User: A glycine just past the end of a helix sits amid this site on an H-NS histone family protein from Burkholderiaceae. What does an antibody Fv need to fit around it?

Target: MPTPSLKSIEAQIKKLQARAQALRDKDRKPVIAAIVRQMKAHDIGVAEIAEAMGKPRAPRRAAGKAVAAKPRKAVPIKYRHPETGDTWTGRGRTPRWIVEAEKAGTDRSSFAV

Starting Fv: VH: QVQLQESGPGLVKPSETLSLTCTVSGFSVTRYGVHWVRQAPGKGLEWLGVININYGDTYNTPFTSRLTISVDTSKNQFSLKLSSVTAADTAVYYCARVDVLYIHHWGQGTLVTVSS VL: EIVLTQSPDFQSVTPKEKVTITCRASQSVSKYLHWYQQKPDQSPKLLIKHASTLASGIPSRFSGSGSGTDFTLTINSLEAEDAATYYCQQSLAFPWTFGQGTKLEIK

Co-folded model of the target and the binder:
Amino acid sequence: MPTPSLKSIEAQIKKLQARAQALRDKDRKPVIAAIVRQMKAHDIGVAEIAEAMGKPRAPRRAAGKAVAAKPRKAVPIKYRHPETGDTWTGRGRTPRWIVEAEKAGTDRSSFAV
Amino acid sequence: QVQLQESGPGLVKPSETLSLTCTVSGFSVTRYGVHWVRQAPGKGLEWLGVININYGDTYNTPFTSRLTISVDTSKNQFSLKLSSVTAADTAVYYCARVDVLYIHHWGQGTLVTVSS
Amino acid sequence: EIVLTQSPDFQSVTPKEKVTITCRASQSVSKYLHWYQQKPDQSPKLLIKHASTLASGIPSRFSGSGSGTDFTLTINSLEAEDAATYYCQQSLAFPWTFGQGTKLEIK
Repeated sequence: MPTPSLKSIEAQIKKLQARAQALRDKDRKPVIAAIVRQMKAHDIGVAEIAEAMGKPRAPRRAAGKAVAAKPRKAVPIKYRHPETGDTWTGRGRTPRWIVEAEKAGTDRSSFAV
Repeated sequence: QVQLQESGPGLVKPSETLSLTCTVSGFSVTRYGVHWVRQAPGKGLEWLGVININYGDTYNTPFTSRLTISVDTSKNQFSLKLSSVTAADTAVYYCARVDVLYIHHWGQGTLVTVSS
Repeated sequence: EIVLTQSPDFQSVTPKEKVTITCRASQSVSKYLHWYQQKPDQSPKLLIKHASTLASGIPSRFSGSGSGTDFTLTINSLEAEDAATYYCQQSLAFPWTFGQGTKLEIK
């Protein structure tokens, strides 16, 4: 049974595990604020932090001379929430955010990308 | 284009049942639901409930025992019935449709007066 | 039930002035807060959706801000046709609720 969040998750799991170890510490807000202050003080952007954390920053060097790389394998996103940015391919269990919207009278085509 | 039009009697006697119809066009009544909202004269907007044929109805708490909202797919109509009315139920009644969790399409409203 | 409290209830304003209306929710509604304008004898009209997104066809003098419990509708240069009653509405949870309304009149 495949793990549904495999794709972007390996980087996330690594980051989350490193950060969340003693995660019962309620003092996260001051630490986050201090990090943001240091980032502003040194003109450091979020992208720089992500790169330092091991997230690859591929320039997509795909040589696009005529050819876009390989298609297909990934199932395309069919729906996007306009406020949260949450997405869904249309496959599998319907996300709660779509179910609640449909209960409120919205048709899911309103979220189509 | 999405259109909604309320209709029904303008006068209802106390203790009787208020019955309204919302005739719609420009969208599928089997895919979209309709909300009912009312406004007493000089007062604010009050949400009454919503129905989507695939999920049923949901009513505002004070109305759960008196309110019935329904849909007739063959007529492209939604209906509202409110039983045991009093003067407090005098209001303009709107039917409305959402786009994405916000009400964008409103009917013109119909005034219902509850009076002896 | 999520209660929305608007302020002020009423304001008399001069054309060209900036008007600010607030809406406070009794608990967080995230960005699921919308603003409507209603003129006498008319249906409400959507102004702002999801706290800050201007609805199609609405003049840019209208703007919205906020998230969670505190929201603001701003009219940057009031015009005579903006005399109306304004409502906030949350769609995070049933029952959906409206604020009590803010009536703007032109001086």

Model: Every structure and outcome here is computed, and none is measured. Numbering is sequential along each chain. Binder residues are marked heavy or light, and all others are the target's. The glycine, G105, shares a backbone hydrogen bond with heavy G33. Each trial edits the template, the best design so far.

User: What do light Y32H and F94P do?

Model: They are expected to reduce affinity sharply. Light Y32 hydrogen-bonds to H81, and light F94 rests on K103 and A104. The variant cannot be placed reliably, so its contacts are unknown.

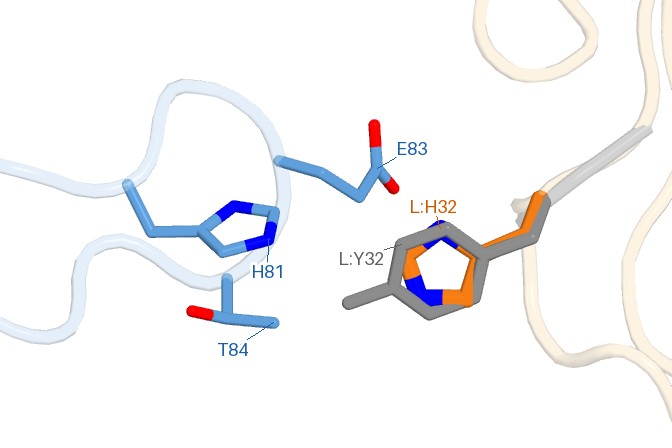
Light Y32H is overlaid on the template pose near H81, E83 and T84, with the old side chain gray, the new orange and the target blue. These views use one predicted model apiece and draw its polar contacts as dashes; a bond that most other predictions lack is treated as absent in the text.

User: And heavy Y55S with L101I?

Model: Predicted binding is reduced. Heavy Y55 touches V99 and K103 and hydrogen-bonds to E102, while heavy L101 meets A101. The new pose is uncertain, but serine may be too short to cover this helix.

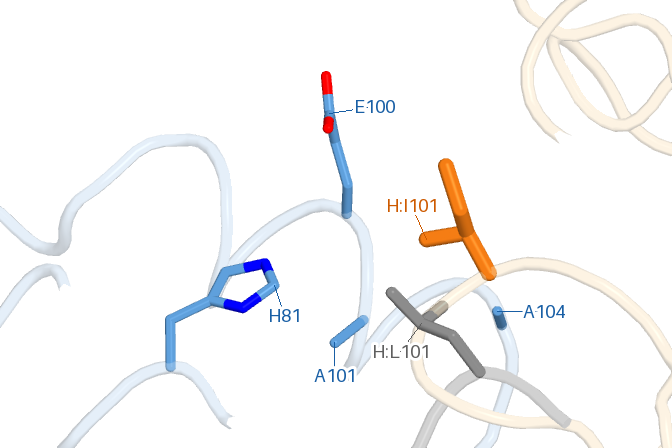
Heavy L101I appears beside H81, E100, A101 and A104.

User: What about heavy V50Y, N52S and D99T?

Model: The modelled interface deteriorates badly, leaving no dependable pose. Heavy V50 touches A104, heavy N52 bonds to the E102 backbone, and heavy D99's backbone bonds to T106. Tyrosine might crowd the alanine.

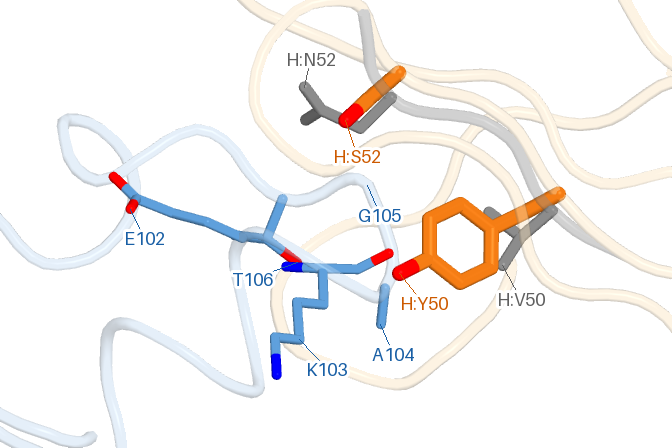
Heavy V50Y and N52S are overlaid near E102 through T106.

User: Heavy V100T and H104S, with light F94L?

Model: This variant is predicted to bind far more weakly. Heavy V100 contacts P82, S110 and F111, whereas heavy H104 has no steady partner. With the variant's placement unclear, contacts cannot explain the loss.

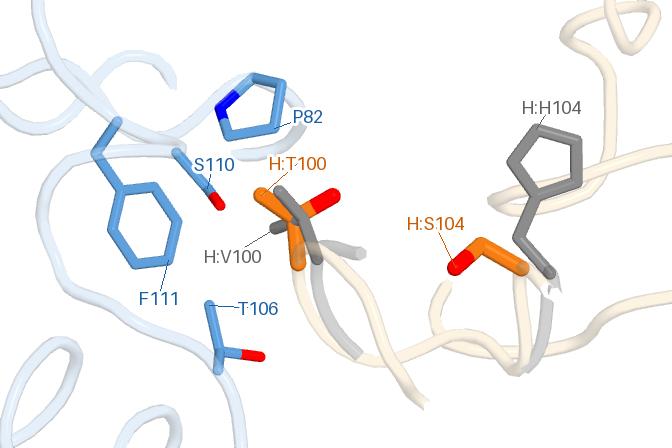
Heavy V100T and H104S are overlaid with P82, T106, S110 and F111.

User: How do heavy R31N and light F94M fare?

Model: They are expected to hurt considerably. Heavy R31's salt bridge to D107 and light F94's ring both go, but no trustworthy pose shows whether either matters.

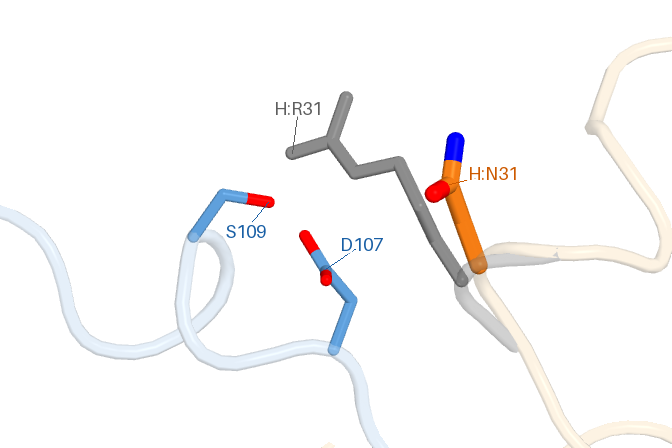
Heavy R31N is overlaid near D107 and S109.

User: Heavy N52I with light F94L?

Model: Predicted binding falls steeply. Isoleucine's side chain cannot reproduce asparagine's hydrogen bond to E102, though the unresolved pose leaves the cause open.

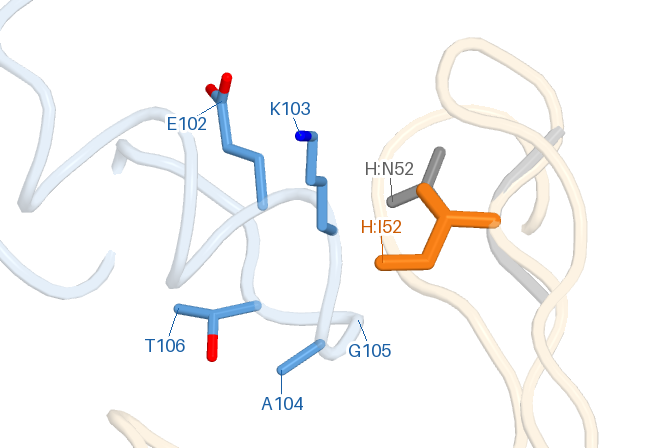
Heavy N52I is overlaid near E102 through T106.

User: What follows from heavy R31S and N52P?

Model: Much lower affinity is expected, with no reliable pose. Serine lacks the charge that pairs with D107, and proline may distort CDR-H2 beside E102.

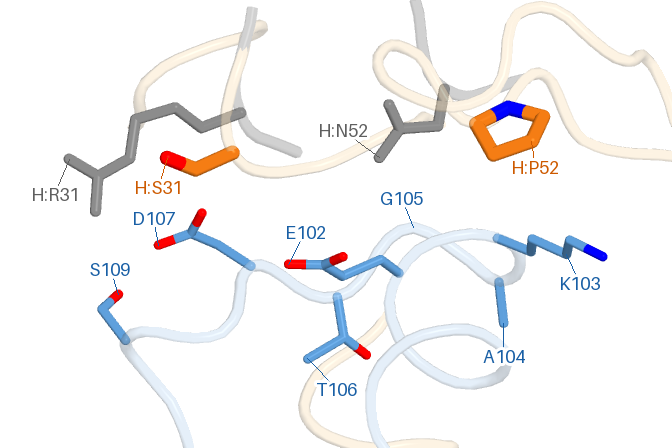
Heavy R31S and N52P are overlaid near E102 through D107 and S109.

User: Heavy Y55F and L101F, plus light F94R?

Model: The modelled interface deteriorates severely. Heavy Y55 loses the hydroxyl suited to E102, and arginine may be repelled by K103. Both are inferences, since the pose is unsettled.

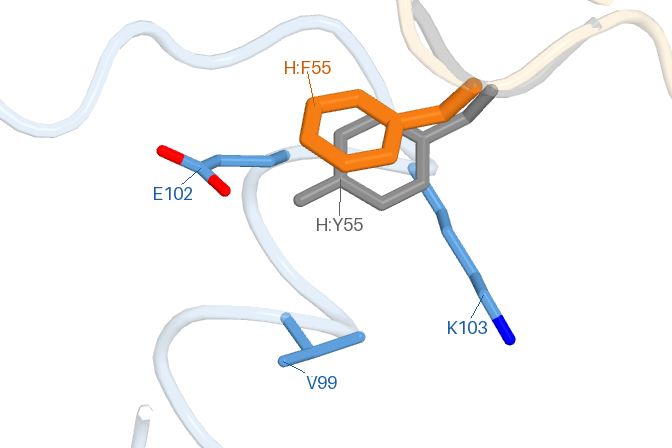
Heavy Y55F is overlaid near V99, E102 and K103.

User: Heavy V100S with L101F?

Model: This pair is predicted to bind more tightly and becomes the template. In CDR-H3, heavy S100 keeps F111 and gains a backbone hydrogen bond to T106. Where leucine reaches only A101, heavy F101 also reaches H81, P82 and F111, although heavy V98 loosens from G105 and T106. The ring plausibly fills a largely nonpolar patch, with serine making room.

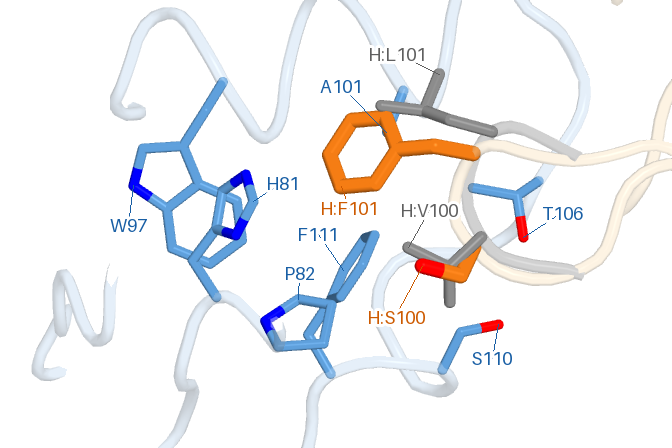
Heavy L101F and V100S appear in the new pose with H81, P82, W97, A101, T106 and F111.

User: Heavy Y55K and light T53H?

Model: Predicted binding is greatly reduced, and no pose is secure. Light T53 has no steady contact here. Lysine might pair with E102, but lacks heavy Y55's ring and could repel K103.

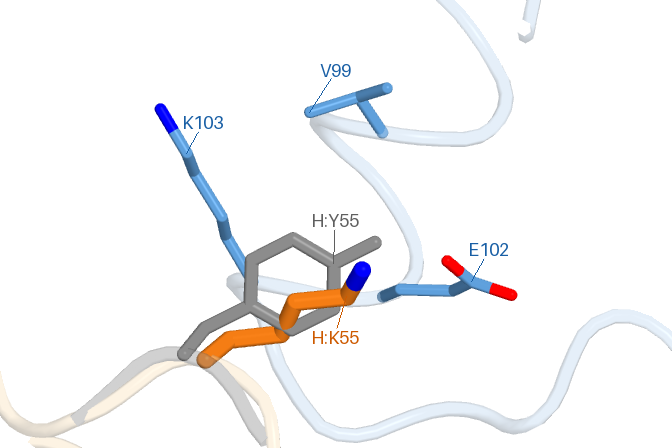
Heavy Y55K is overlaid near V99, E102 and K103.

User: What about heavy Y55F with S100N?

Model: They are expected to hurt badly. The hydroxyl facing E102 disappears, and asparagine may crowd the space by T106 and F111. The variant's own contacts are uncertain.

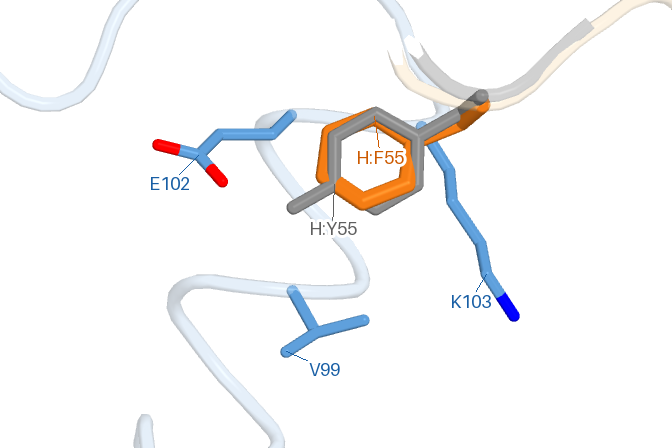
Heavy Y55F is overlaid beside V99, E102 and K103.

User: Heavy N52H and V98P?

Model: The modelled interface improves, and both edits join the template. Heavy H52 trades the E102 backbone bond for contact with G105. Heavy P98 also settles against G105, where valine only grazes A104 and T106, and heavy D99 gains a hydrogen bond to S110. Glycine leaves its backbone exposed, which may suit these compact rings.

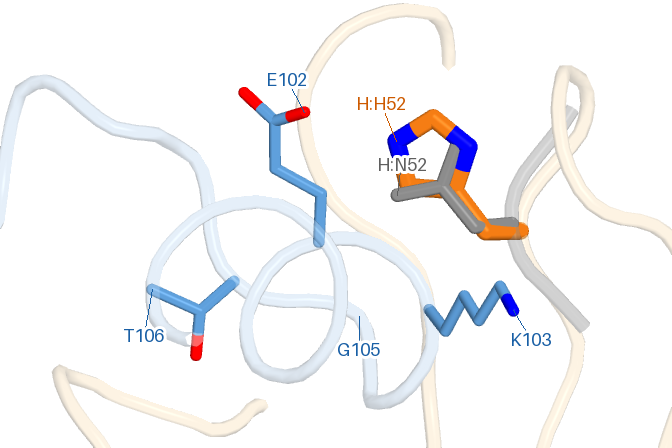
Heavy N52H appears with E102, K103, G105 and T106.

User: Heavy R31L with H52Q?

Model: Predicted binding is essentially unchanged, so the template stays. Leucine touches D107 without a salt bridge, glutamine still meets G105, and heavy D99's bond to S110 goes. Neither lost interaction appears essential.

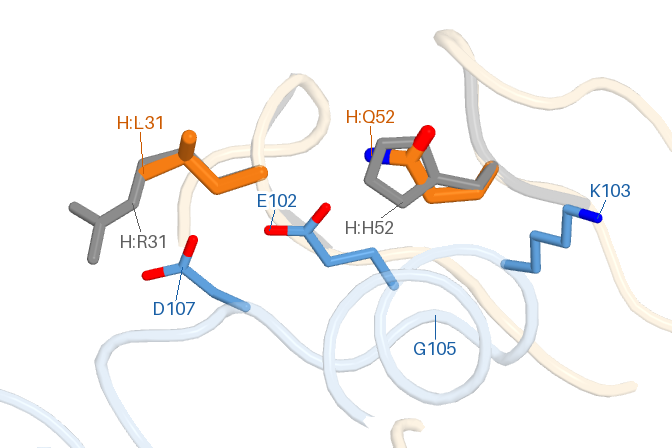
Heavy R31L and H52Q appear in the new pose with E102, K103, G105 and D107.

User: Heavy F101L, with light K31N and F94L?

Model: Far weaker binding is predicted, without a credible pose. In the template, light K31 touches E83 and light F94 touches A104. Shrinking heavy F101 probably gives up its reach to H81, P82 and F111, though any of these edits could contribute.

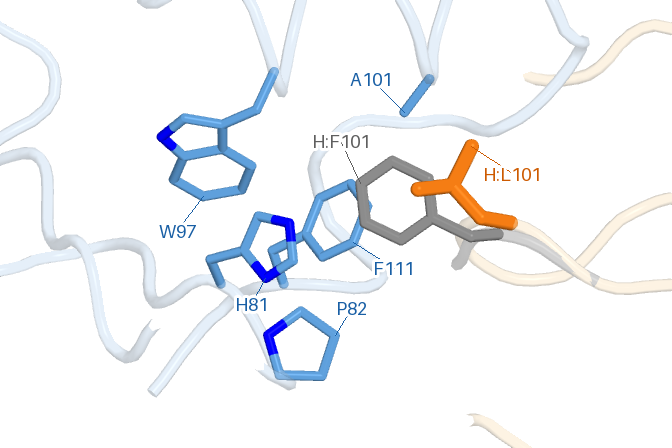
Heavy F101L is overlaid near H81, P82, W97, A101 and F111.

User: Heavy D99S and light Y32W?

Model: They are expected to reduce affinity greatly. Tryptophan still touches H81 but loses tyrosine's hydrogen bond. Serine merely brushes T106, and heavy Y32 takes over bonding to S110. Since the heavy R31L and H52Q trial tolerates losing heavy D99's bond, the H81 bond may matter more.

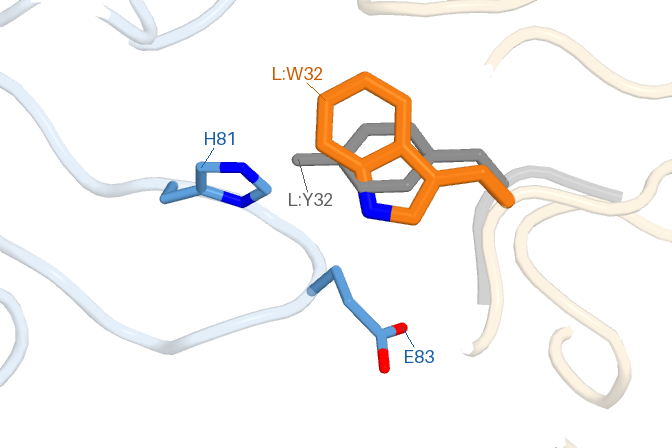
Light Y32W appears beside H81 and E83.

User: Light S30G, L92Y and F94L?

Model: Together they are expected to enhance affinity, and they enter the template. Unlike leucine, light Y92 lies against R96 and makes a backbone hydrogen bond to it; aromatic rings often suit arginine's flat end. Light L94 touches K103 instead of A104, while light position 30 still has no steady partner.

The pose also shifts. Heavy R31 exchanges its D107 salt bridge for a backbone bond, heavy Y32 leaves D107 and bonds to S110, and heavy H35 presses against A104. No edit earns sole credit, and light F94L also occurs in losing trials.

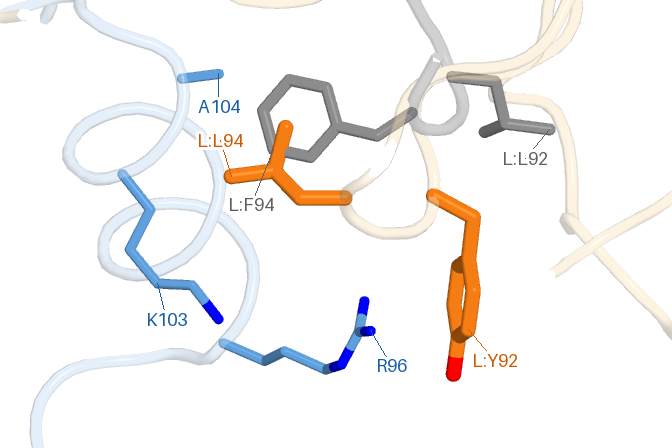
Light F94L and L92Y appear with R96, K103 and A104.

User: Heavy V50E and Y55R, with light H50N?

Model: Predicted binding drops sharply, so the template stands. Heavy Y55 now spans E102 and D107, and light H50 touches E83. Burying glutamate against A104 could be costly, but no clear pose confirms it.

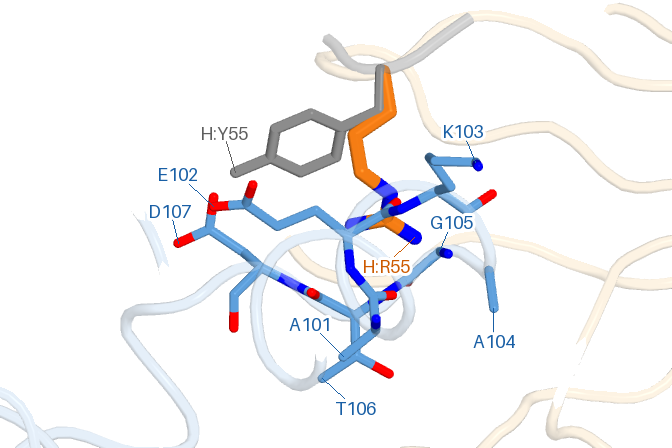
Heavy Y55R is overlaid near A101 through D107.

User: Which design is best overall?

Model: The one carrying heavy N52H, V98P, V100S and L101F with light S30G, L92Y and F94L. It is predicted to bind much more tightly than the start, with moderate confidence in its interface.

Final Fv: VH: QVQLQESGPGLVKPSETLSLTCTVSGFSVTRYGVHWVRQAPGKGLEWLGVIHINYGDTYNTPFTSRLTISVDTSKNQFSLKLSSVTAADTAVYYCARPDSFYIHHWGQGTLVTVSS VL: EIVLTQSPDFQSVTPKEKVTITCRASQSVGKYLHWYQQKPDQSPKLLIKHASTLASGIPSRFSGSGSGTDFTLTINSLEAEDAATYYCQQSYALPWTFGQGTKLEIK

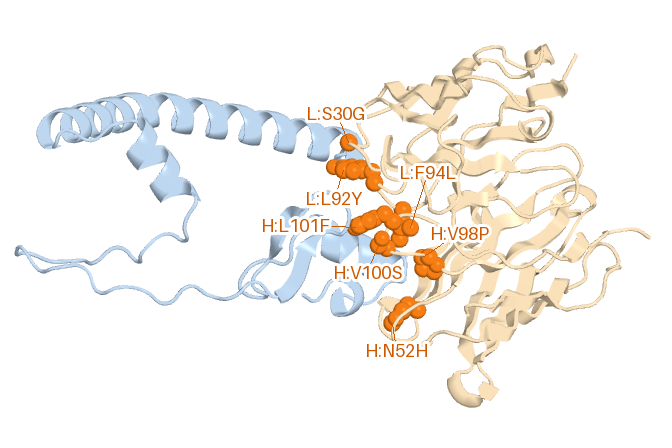
The final complex shows the target pale blue, the binder pale orange and the changed side chains as orange spheres.

User: So what does this target want from a binder?

Model: The predictions favor close packing around A104 and G105, from heavy V50, H52 and P98 and light W96, with backbone hydrogen bonds along G105 to D107. They favor small heavy S100 beside aromatic heavy F101, which covers H81, P82, W97 and A101. Tyrosines suit heavy 55 against E102 and D107, light 32 against H81, and light 92 against R96. A positive charge at heavy 31 looks optional.

They disfavor replacing heavy Y55 or light Y32, shrinking heavy F101, and putting bulk or charge at heavy 50. Because every trial combines edits, each preference remains an inference.